# Fitting a nanobody to the helical face of a Treponema Hpt domain

The site on this Hpt domain-containing protein from Treponema phagedenis posed a familiar chemical problem. Its mostly helical surface mixed greasy side chains with polar and charged ones, so a binder had to displace water from the former without leaving the latter buried and unpaired. All structures and binding effects here came from calculation, not experiment.

Target sequence: MSMDKSTVLNASLALERLGGDTEIYDSLRKTFLEVYANDIEKSLKPVFSLPVSELFSDAEAAHVTHQLKGAALSIGAEKLGNLASEINNLLREQHTSTEQLIEQLTAMLNDLRKYYAQTRAALQA

Starting nanobody, numbered sequentially along the chain: QVQLVESGGGLVQAGGSLRLSCAASGSISDAFRVGWYRQAPGKQRELVAAIFFADLIIYADSVKGRFTLSRDNAKNTVYLQMNSLKPEDTAVYYCNVQTDRSYWGQGTQVTVSS

Computed backbone of the complex, before any changes:
Amino acid sequence: MSMDKSTVLNASLALERLGGDTEIYDSLRKTFLEVYANDIEKSLKPVFSLPVSELFSDAEAAHVTHQLKGAALSIGAEKLGNLASEINNLLREQHTSTEQLIEQLTAMLNDLRKYYAQTRAALQA
Amino acid sequence: QVQLVESGGGLVQAGGSLRLSCAASGSISDAFRVGWYRQAPGKQRELVAAIFFADLIIYADSVKGRFTLSRDNAKNTVYLQMNSLKPEDTAVYYCNVQTDRSYWGQGTQVTVSS
Repeated sequence: MSMDKSTVLNASLALERLGGDTEIYDSLRKTFLEVYANDIEKSLKPVFSLPVSELFSDAEAAHVTHQLKGAALSIGAEKLGNLASEINNLLREQHTSTEQLIEQLTAMLNDLRKYYAQTRAALQA
Repeated sequence: QVQLVESGGGLVQAGGSLRLSCAASGSISDAFRVGWYRQAPGKQRELVAAIFFADLIIYADSVKGRFTLSRDNAKNTVYLQMNSLKPEDTAVYYCNVQTDRSYWGQGTQVTVSS
């Protein structure tokens, strides 16, 4: 079942933040697709090229999730942006892995894959 | 919480220049929009210039080529250099930082006399 576009991309909220300027919103959407042109494994390589246990000490993983947060929120991809924010907070606040933290981050990354793919699909339709 | 303090407004003759500064009380590197809006009496607040993700800078058509937006993340400060000012640039200019929440400064008056 495909999700409604408004559920994946809250365009009304994003436009409200832009004063209703649709040209600016269109530019942000285009820029998002240019920056995030690939499947998540390539676009966020620092996150998906290491074992999850190693992400808690990896500054680049924290950096790319921070970048994704800003990009997603700017276009109204609230679920993707909020999840990227939660992941970024976890990586910045925890410097050693535990079995519980690895399990938690693994689940969050699975959701991140889903939300990222949904967002790209909504932008391309 | 982020507090924003604008400075640099004032009265200037047409053709003149002003530089607005906005100092933030905390980091603005997490923001997905940092920039300036303006509001003239009886008009809606409008975007003047903003920096978005991936360092995309967008200017309103009316200010392109005359205004330059920049920021200094180390100082948590954003600047708006306004050149070739026109009477229609007269407005209260507001600094904006957008995260999950929207933060606004108190506004600084820019008045351009003919």

In the starting model, the nanobody's CDR1 met target His66, Arg17 and the helix around Gly70. CDR2 covered a largely nonpolar patch that included target Leu18, Ile24 and Leu28. Both chains had a Phe32, so I specify which is meant.

## The CDR1 and CDR2 loops

Step 1, R33G/F52M/F53M, underperformed the start badly in silico. Binder Arg33 had hydrogen-bonded to the backbone of target Arg17, while the CDR2 rings Phe52 and Phe53 covered target Leu18, Leu28, Phe32 and Ala71. The variant had no reliable pose. Flexible methionines may have filled that patch poorly, although the three mutations could not be separated.

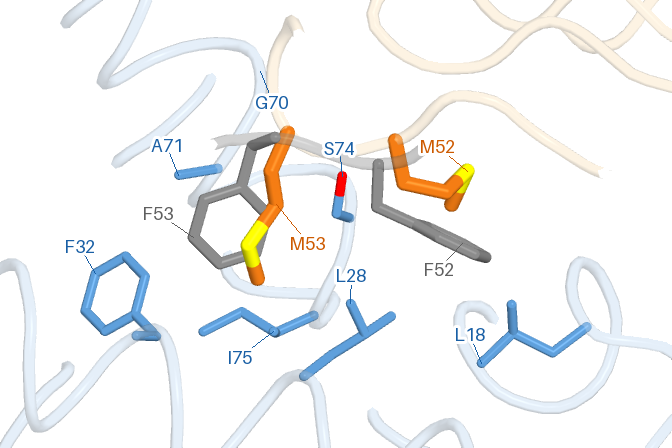
F52M and F53M near target Leu18, Leu28 and Phe32, with old side chains gray, new ones orange and target residues blue. Throughout, dashed lines are the polar contacts of just the one model drawn; the text goes by what most predictions agree on, which may be fewer bonds.

In step 2, R33Q/V34I outperformed the start in silico and was carried forward. Neither new CDR1 residue touched the target consistently. The Arg33 bond to target Arg17 disappeared, as did binder Asp30's bond to target His66, so the contacts did not explain the gain. Removing a positive charge beside Arg17 may have helped, but so might Ile34.

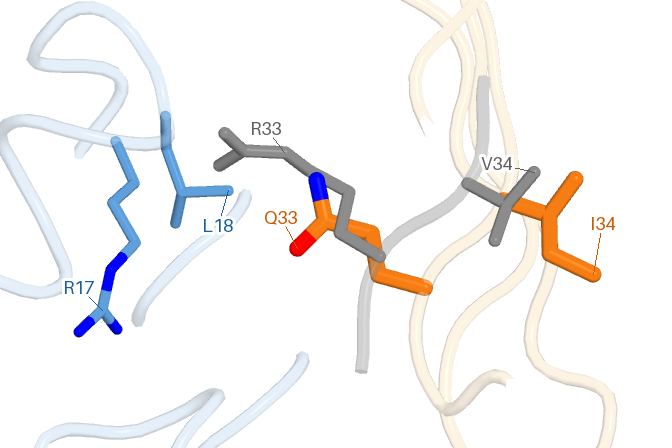
R33Q and V34I near target Arg17 and Leu18.

Step 3 tried F32G/F52P/A54P, which heavily underperformed the best design so far and could not be placed with confidence. Binder Phe32 had lain over target Gly70 and Ser74, Phe52 had met Leu18 and Leu28, and Ala54 had grazed Thr31 and Val35. Besides the loss of two rings, the prolines may have distorted CDR2.

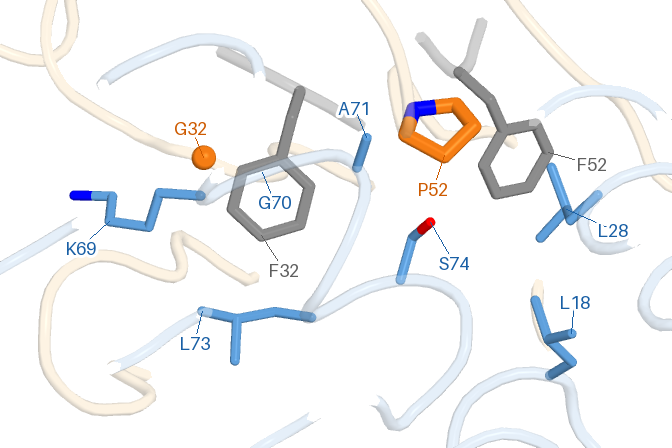
F52P and F32G near target Leu18, Leu28, Gly70 and Ser74.

D30S/F32Y/F52L, step 4, also underperformed by a wide margin. It shortened binder Asp30 beside target His66, added a hydroxyl to the ring over Gly70, and made position 52 aliphatic. These mutations looked mild, yet together they left no dependable pose.

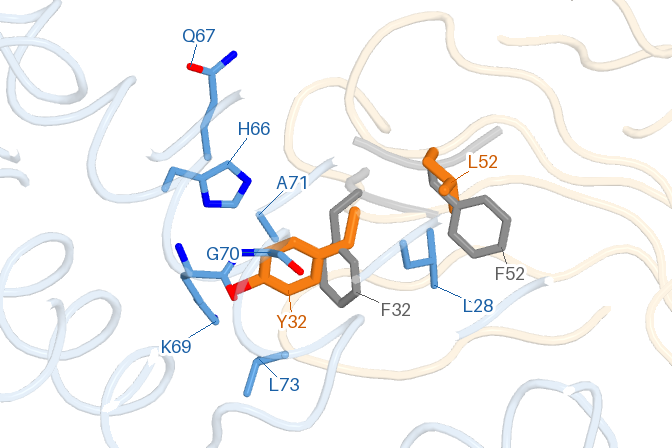
F52L and F32Y laid onto the earlier design's pose, near target Leu28, His66 and Gly70.

## CDR2 and the nonpolar patch

Step 5, I58V, roughly matched the best design so far in silico and was not kept. At this CDR2 position, valine reached target Ile24 just as isoleucine had, so the extra methyl group apparently contributed little.

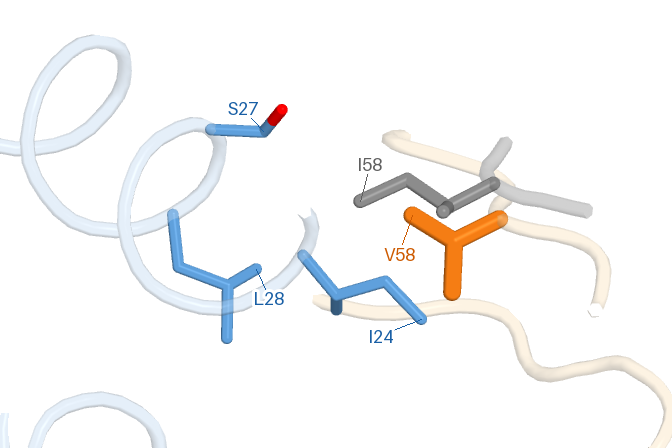
I58V beside target Ile24, Ser27 and Leu28.

F52Y underperformed in step 6. The tyrosine still lay against target Leu18 and Leu28, so lost contacts were not the explanation. A plausible cost was taking a hydroxyl out of water and placing it among leucines that could not hydrogen-bond to it.

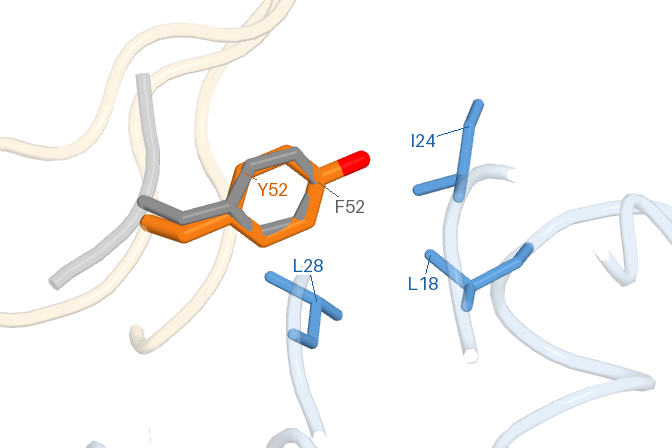
F52Y beside target Leu18, Ile24 and Leu28.

With F32T/F53S/I58W, step 7 underperformed severely, and its pose was uncertain. Small polar residues replaced the binder rings over target Gly70 and against target Leu28, Thr31, Phe32 and Ala71. The bulky tryptophan might also have crowded target Ile24.

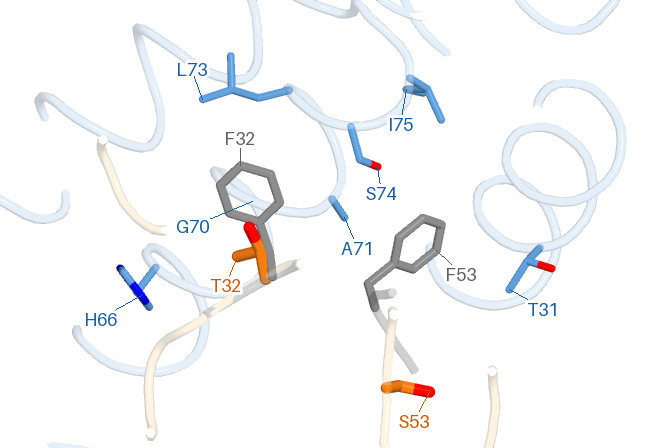
F53S and F32T laid onto the earlier design's pose, near target Thr31, Gly70 and Ala71.

Step 8 combined F32Y/F53S/L56S and greatly underperformed, again without a trustworthy pose. Serines replaced both binder Phe53 and Leu56, a CDR2 residue that had rested on target Thr31. This probably removed too much nonpolar surface, though the tyrosine could have contributed.

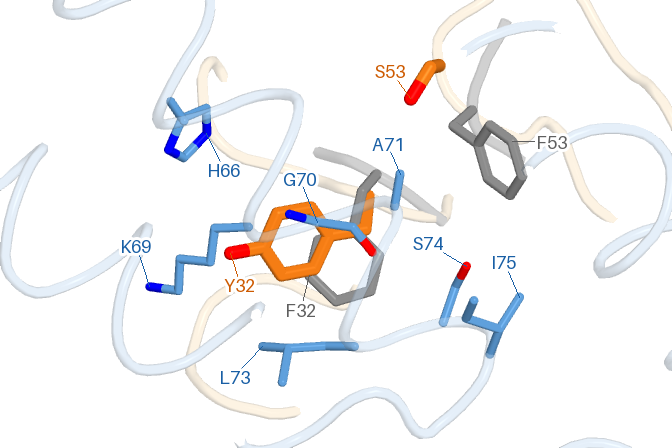
F53S and F32Y laid onto the earlier design's pose, near target Gly70, Ala71 and Ser74.

In step 9, F52V underperformed in silico. Valine kept target Leu28 but no longer reached Leu18, and binder Leu56 lost Thr31. New contacts did not compensate: binder Gln33 and Gln98 engaged target Arg17, and Phe53 reached Ile75. Taken with the tyrosine result, this suggested that position 52 needed both size and a nonpolar tip.

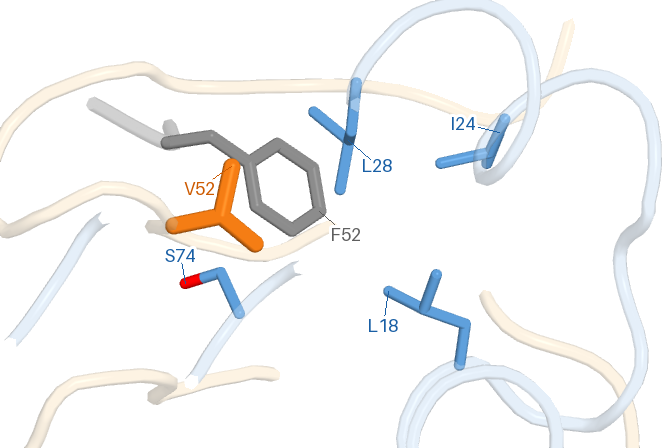
F52V near target Leu18, Ile24 and Leu28.

Step 10, F32N/A54R/I58T, underperformed by a large margin and yielded no credible pose. It put polar groups where the binder had presented hydrocarbon to target Gly70, Val35 and Ile24. Such groups were likely costly to bury, but no single one could be blamed.

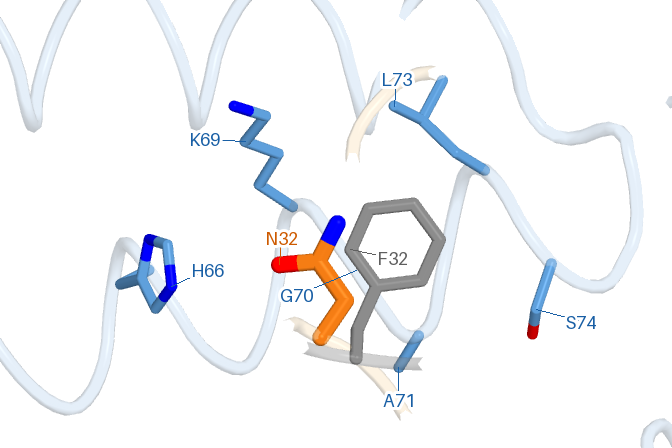
F32N near target Gly70, Leu73 and Ser74.

## The central rings and their rim

F52M/F53H/D100V underperformed sharply in step 11, and the pose shifted. Binder Met52 retained only target Leu18, while His53 sat by Gly70 and Ala71, away from target Leu28, Thr31 and Phe32. In CDR3, Asp100 had skimmed target Lys69, whereas Val100 brushed Leu73 and a few residues outside the site. Binder Asp30 gained a salt bridge to Lys69, which apparently could not make up for the uncovered patch.

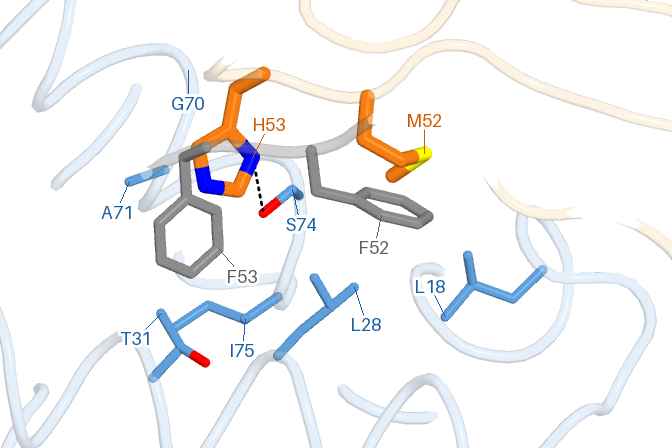
F53H and F52M near target Leu18, Leu28, Gly70 and Ala71.

Step 12 brought F53I/D100E, which strongly underperformed and had no convincing pose. Binder Asp100 had been only marginally in contact with target Lys69, so suspicion fell on position 53. A branched isoleucine may not have reproduced the flat ring's fit against target Phe32 and Ala71.

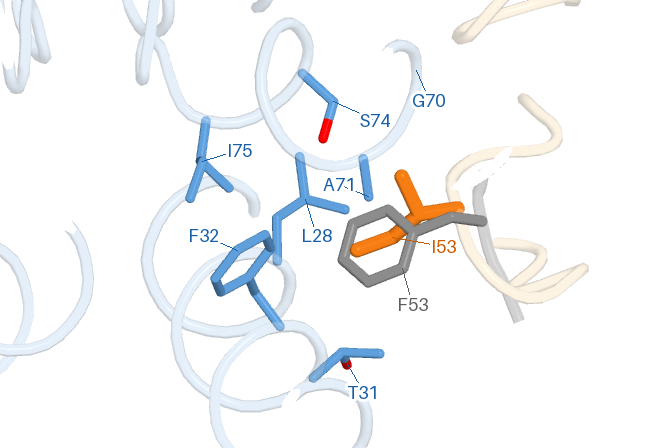
F53I near target Leu28, Phe32 and Ala71.

In step 13, D30P/L56T underperformed the best design so far. Binder Pro30 only grazed target His66, and Thr56 only grazed Thr31, where both original residues had made firm contact. Either loosening could have accounted for the result.

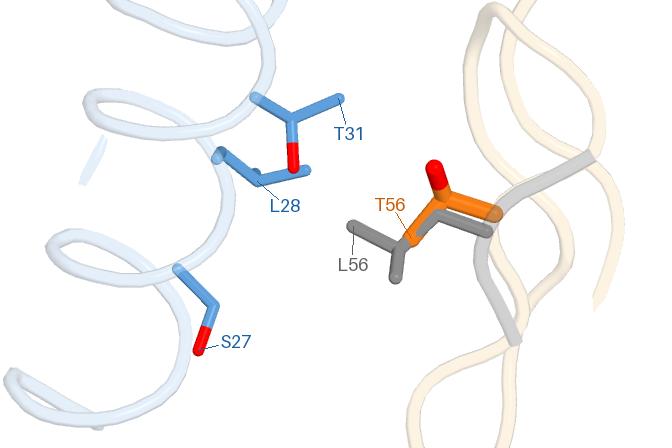
L56T near target Ser27, Leu28 and Thr31.

## Position 58 and the neighboring rings

Step 14, I58L, outperformed the best design so far by a wide margin in silico and replaced it. Isoleucine had touched only target Ile24, but leucine also reached Ser27 and Leu28. Binder framework residue Leu47 picked up target Leu18, while Phe53 gave up Leu28. Since valine had been neutral, the likely cause was shape: leucine branches farther from the backbone, putting its methyl groups farther along the helix.

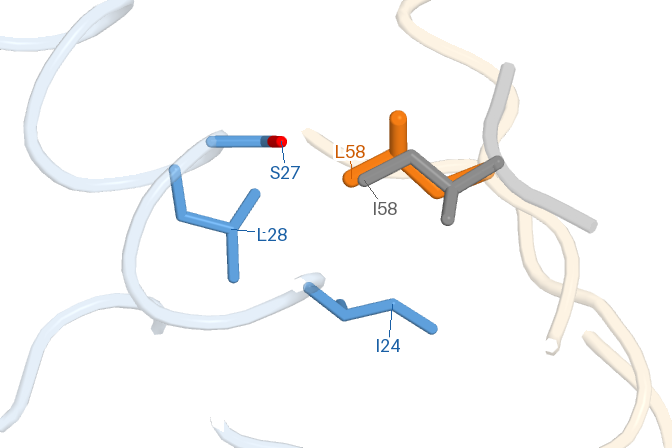
I58L beside target Ile24, Ser27 and Leu28.

F32V/L58M, step 15, substantially underperformed that new design. Binder Phe32 had spanned target Arg17, Gly70, Leu73 and Ser74, but valine kept only Gly70. Met58 held target Ile24 and Ser27 but missed Leu28. Both mutations reduced coverage, and their shares of the loss were unknown.

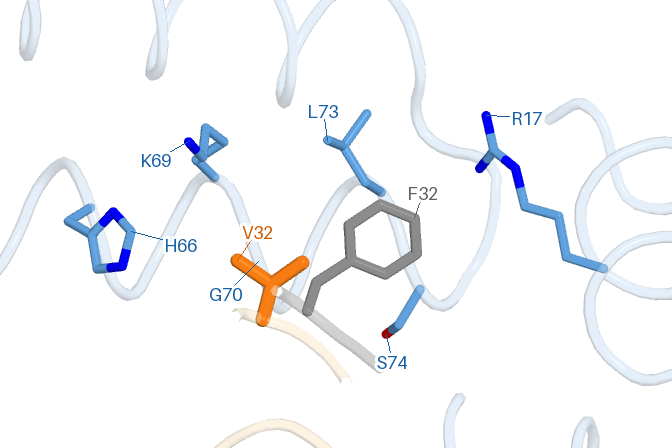
F32V near target Arg17, Gly70, Leu73 and Ser74.

Step 16 repeated F52Y with Leu58 present, and it underperformed heavily. Phenylalanine had touched target Leu18, Ile24 and Leu28, whereas tyrosine kept only Leu28. The more fully covered patch may have left even less room for a hydroxyl.

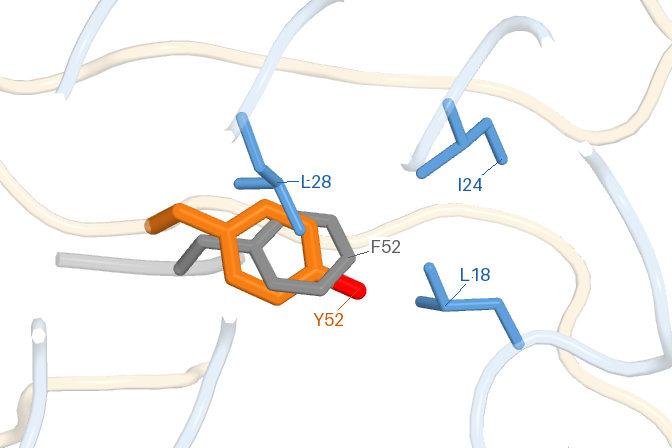
F52Y next to target Leu18, Ile24 and Leu28.

In step 17, F52M/F53H underperformed drastically in silico. Binder Met52 left the aliphatic patch and merely brushed target Ser74. His53 again settled by Gly70 and Ala71, losing target Thr31 and Phe32, and binder Leu58 lost Ser27. The leucine evidently could not stand in for the two phenylalanines.

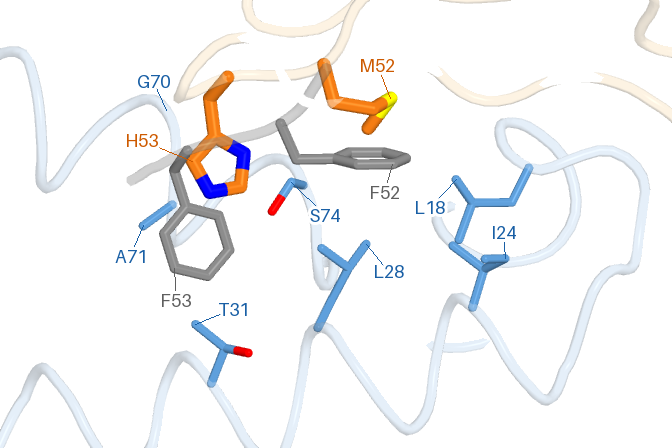
F53H and F52M near target Leu28, Thr31, Gly70 and Ala71.

## The loop edges

Step 18, S29M/F53G/Y59R, underperformed by far, leaving the pose unresolved. Binder Ser29 had bonded to target His66 through its backbone, and Tyr59 had only skirted Ile24. Deleting the Phe53 side chain, which met target Thr31, Phe32, Ala71 and Ser74, was the likeliest cause, though it was not tested alone.

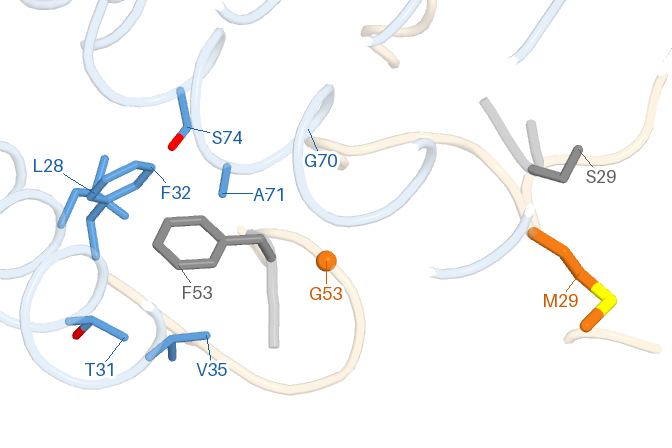
F53G and S29M laid onto the earlier design's pose, near target Thr31, Phe32 and Ala71.

In step 19, A54L/D55G/Q98Y outperformed the best design so far in silico and was kept. Binder Leu54 lay against target Val35 and Gln67, where alanine had only grazed Val35. In CDR3, Tyr98 turned a glancing contact with target Arg17 into a firm one, and Gln33 gained a bond to that arginine's backbone. Position 55 made no consistent contact before or after, though glycine may have eased the loop's turn. The credit belonged to the set.

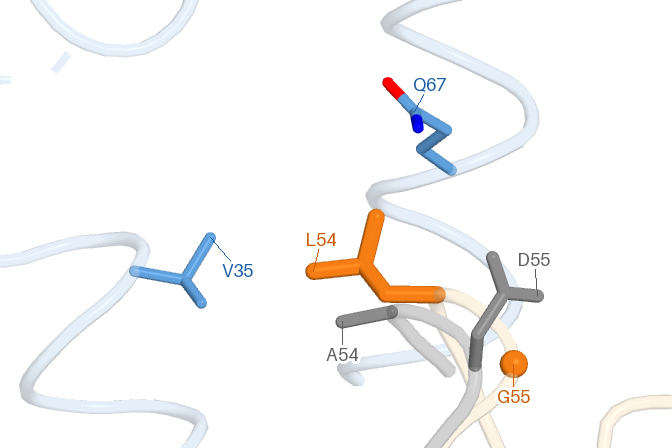
A54L and D55G near target Val35 and Gln67.

## What this target wants from a binder

The best design overall carried R33Q/V34I/A54L/D55G/I58L/Q98Y. It far outperformed the start in silico, with a confidently predicted interface.

Final sequence: QVQLVESGGGLVQAGGSLRLSCAASGSISDAFQIGWYRQAPGKQRELVAAIFFLGLILYADSVKGRFTLSRDNAKNTVYLQMNSLKPEDTAVYYCNVYTDRSYWGQGTQVTVSS

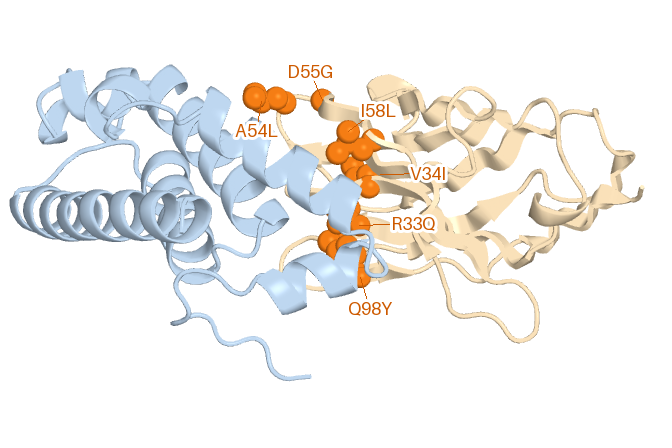
The whole final complex, with the target pale blue, the binder pale orange and side chains that differ from the start as orange spheres.

The predictions favored three binder phenylalanines: Phe32 over target Gly70, Leu73 and Ser74, Phe52 against Leu18, Ile24 and Leu28, and Phe53 against target Thr31, Phe32 and Ala71. Only position 52 was tested alone, but every variant that altered any of these rings underperformed. Leucine at binder position 58 gave the clearest single gain in predicted binding, with Leu54 and Leu56 extending the nonpolar cover to target Val35 and Thr31.

Around that core, the favored model paired binder Ser29 and Asp30 with target His66, and Asp30 with Lys69. Binder Gln33 and framework Tyr37 bonded to the backbone of target Arg17, with Tyr98 alongside. Binder Asp61 remained near the like-charged target Glu23, an untested liability. The predictions argued against shrinking the rings, adding polar groups to the leucine-rich patch, or trading its nonpolar coverage for polar contacts at the rim.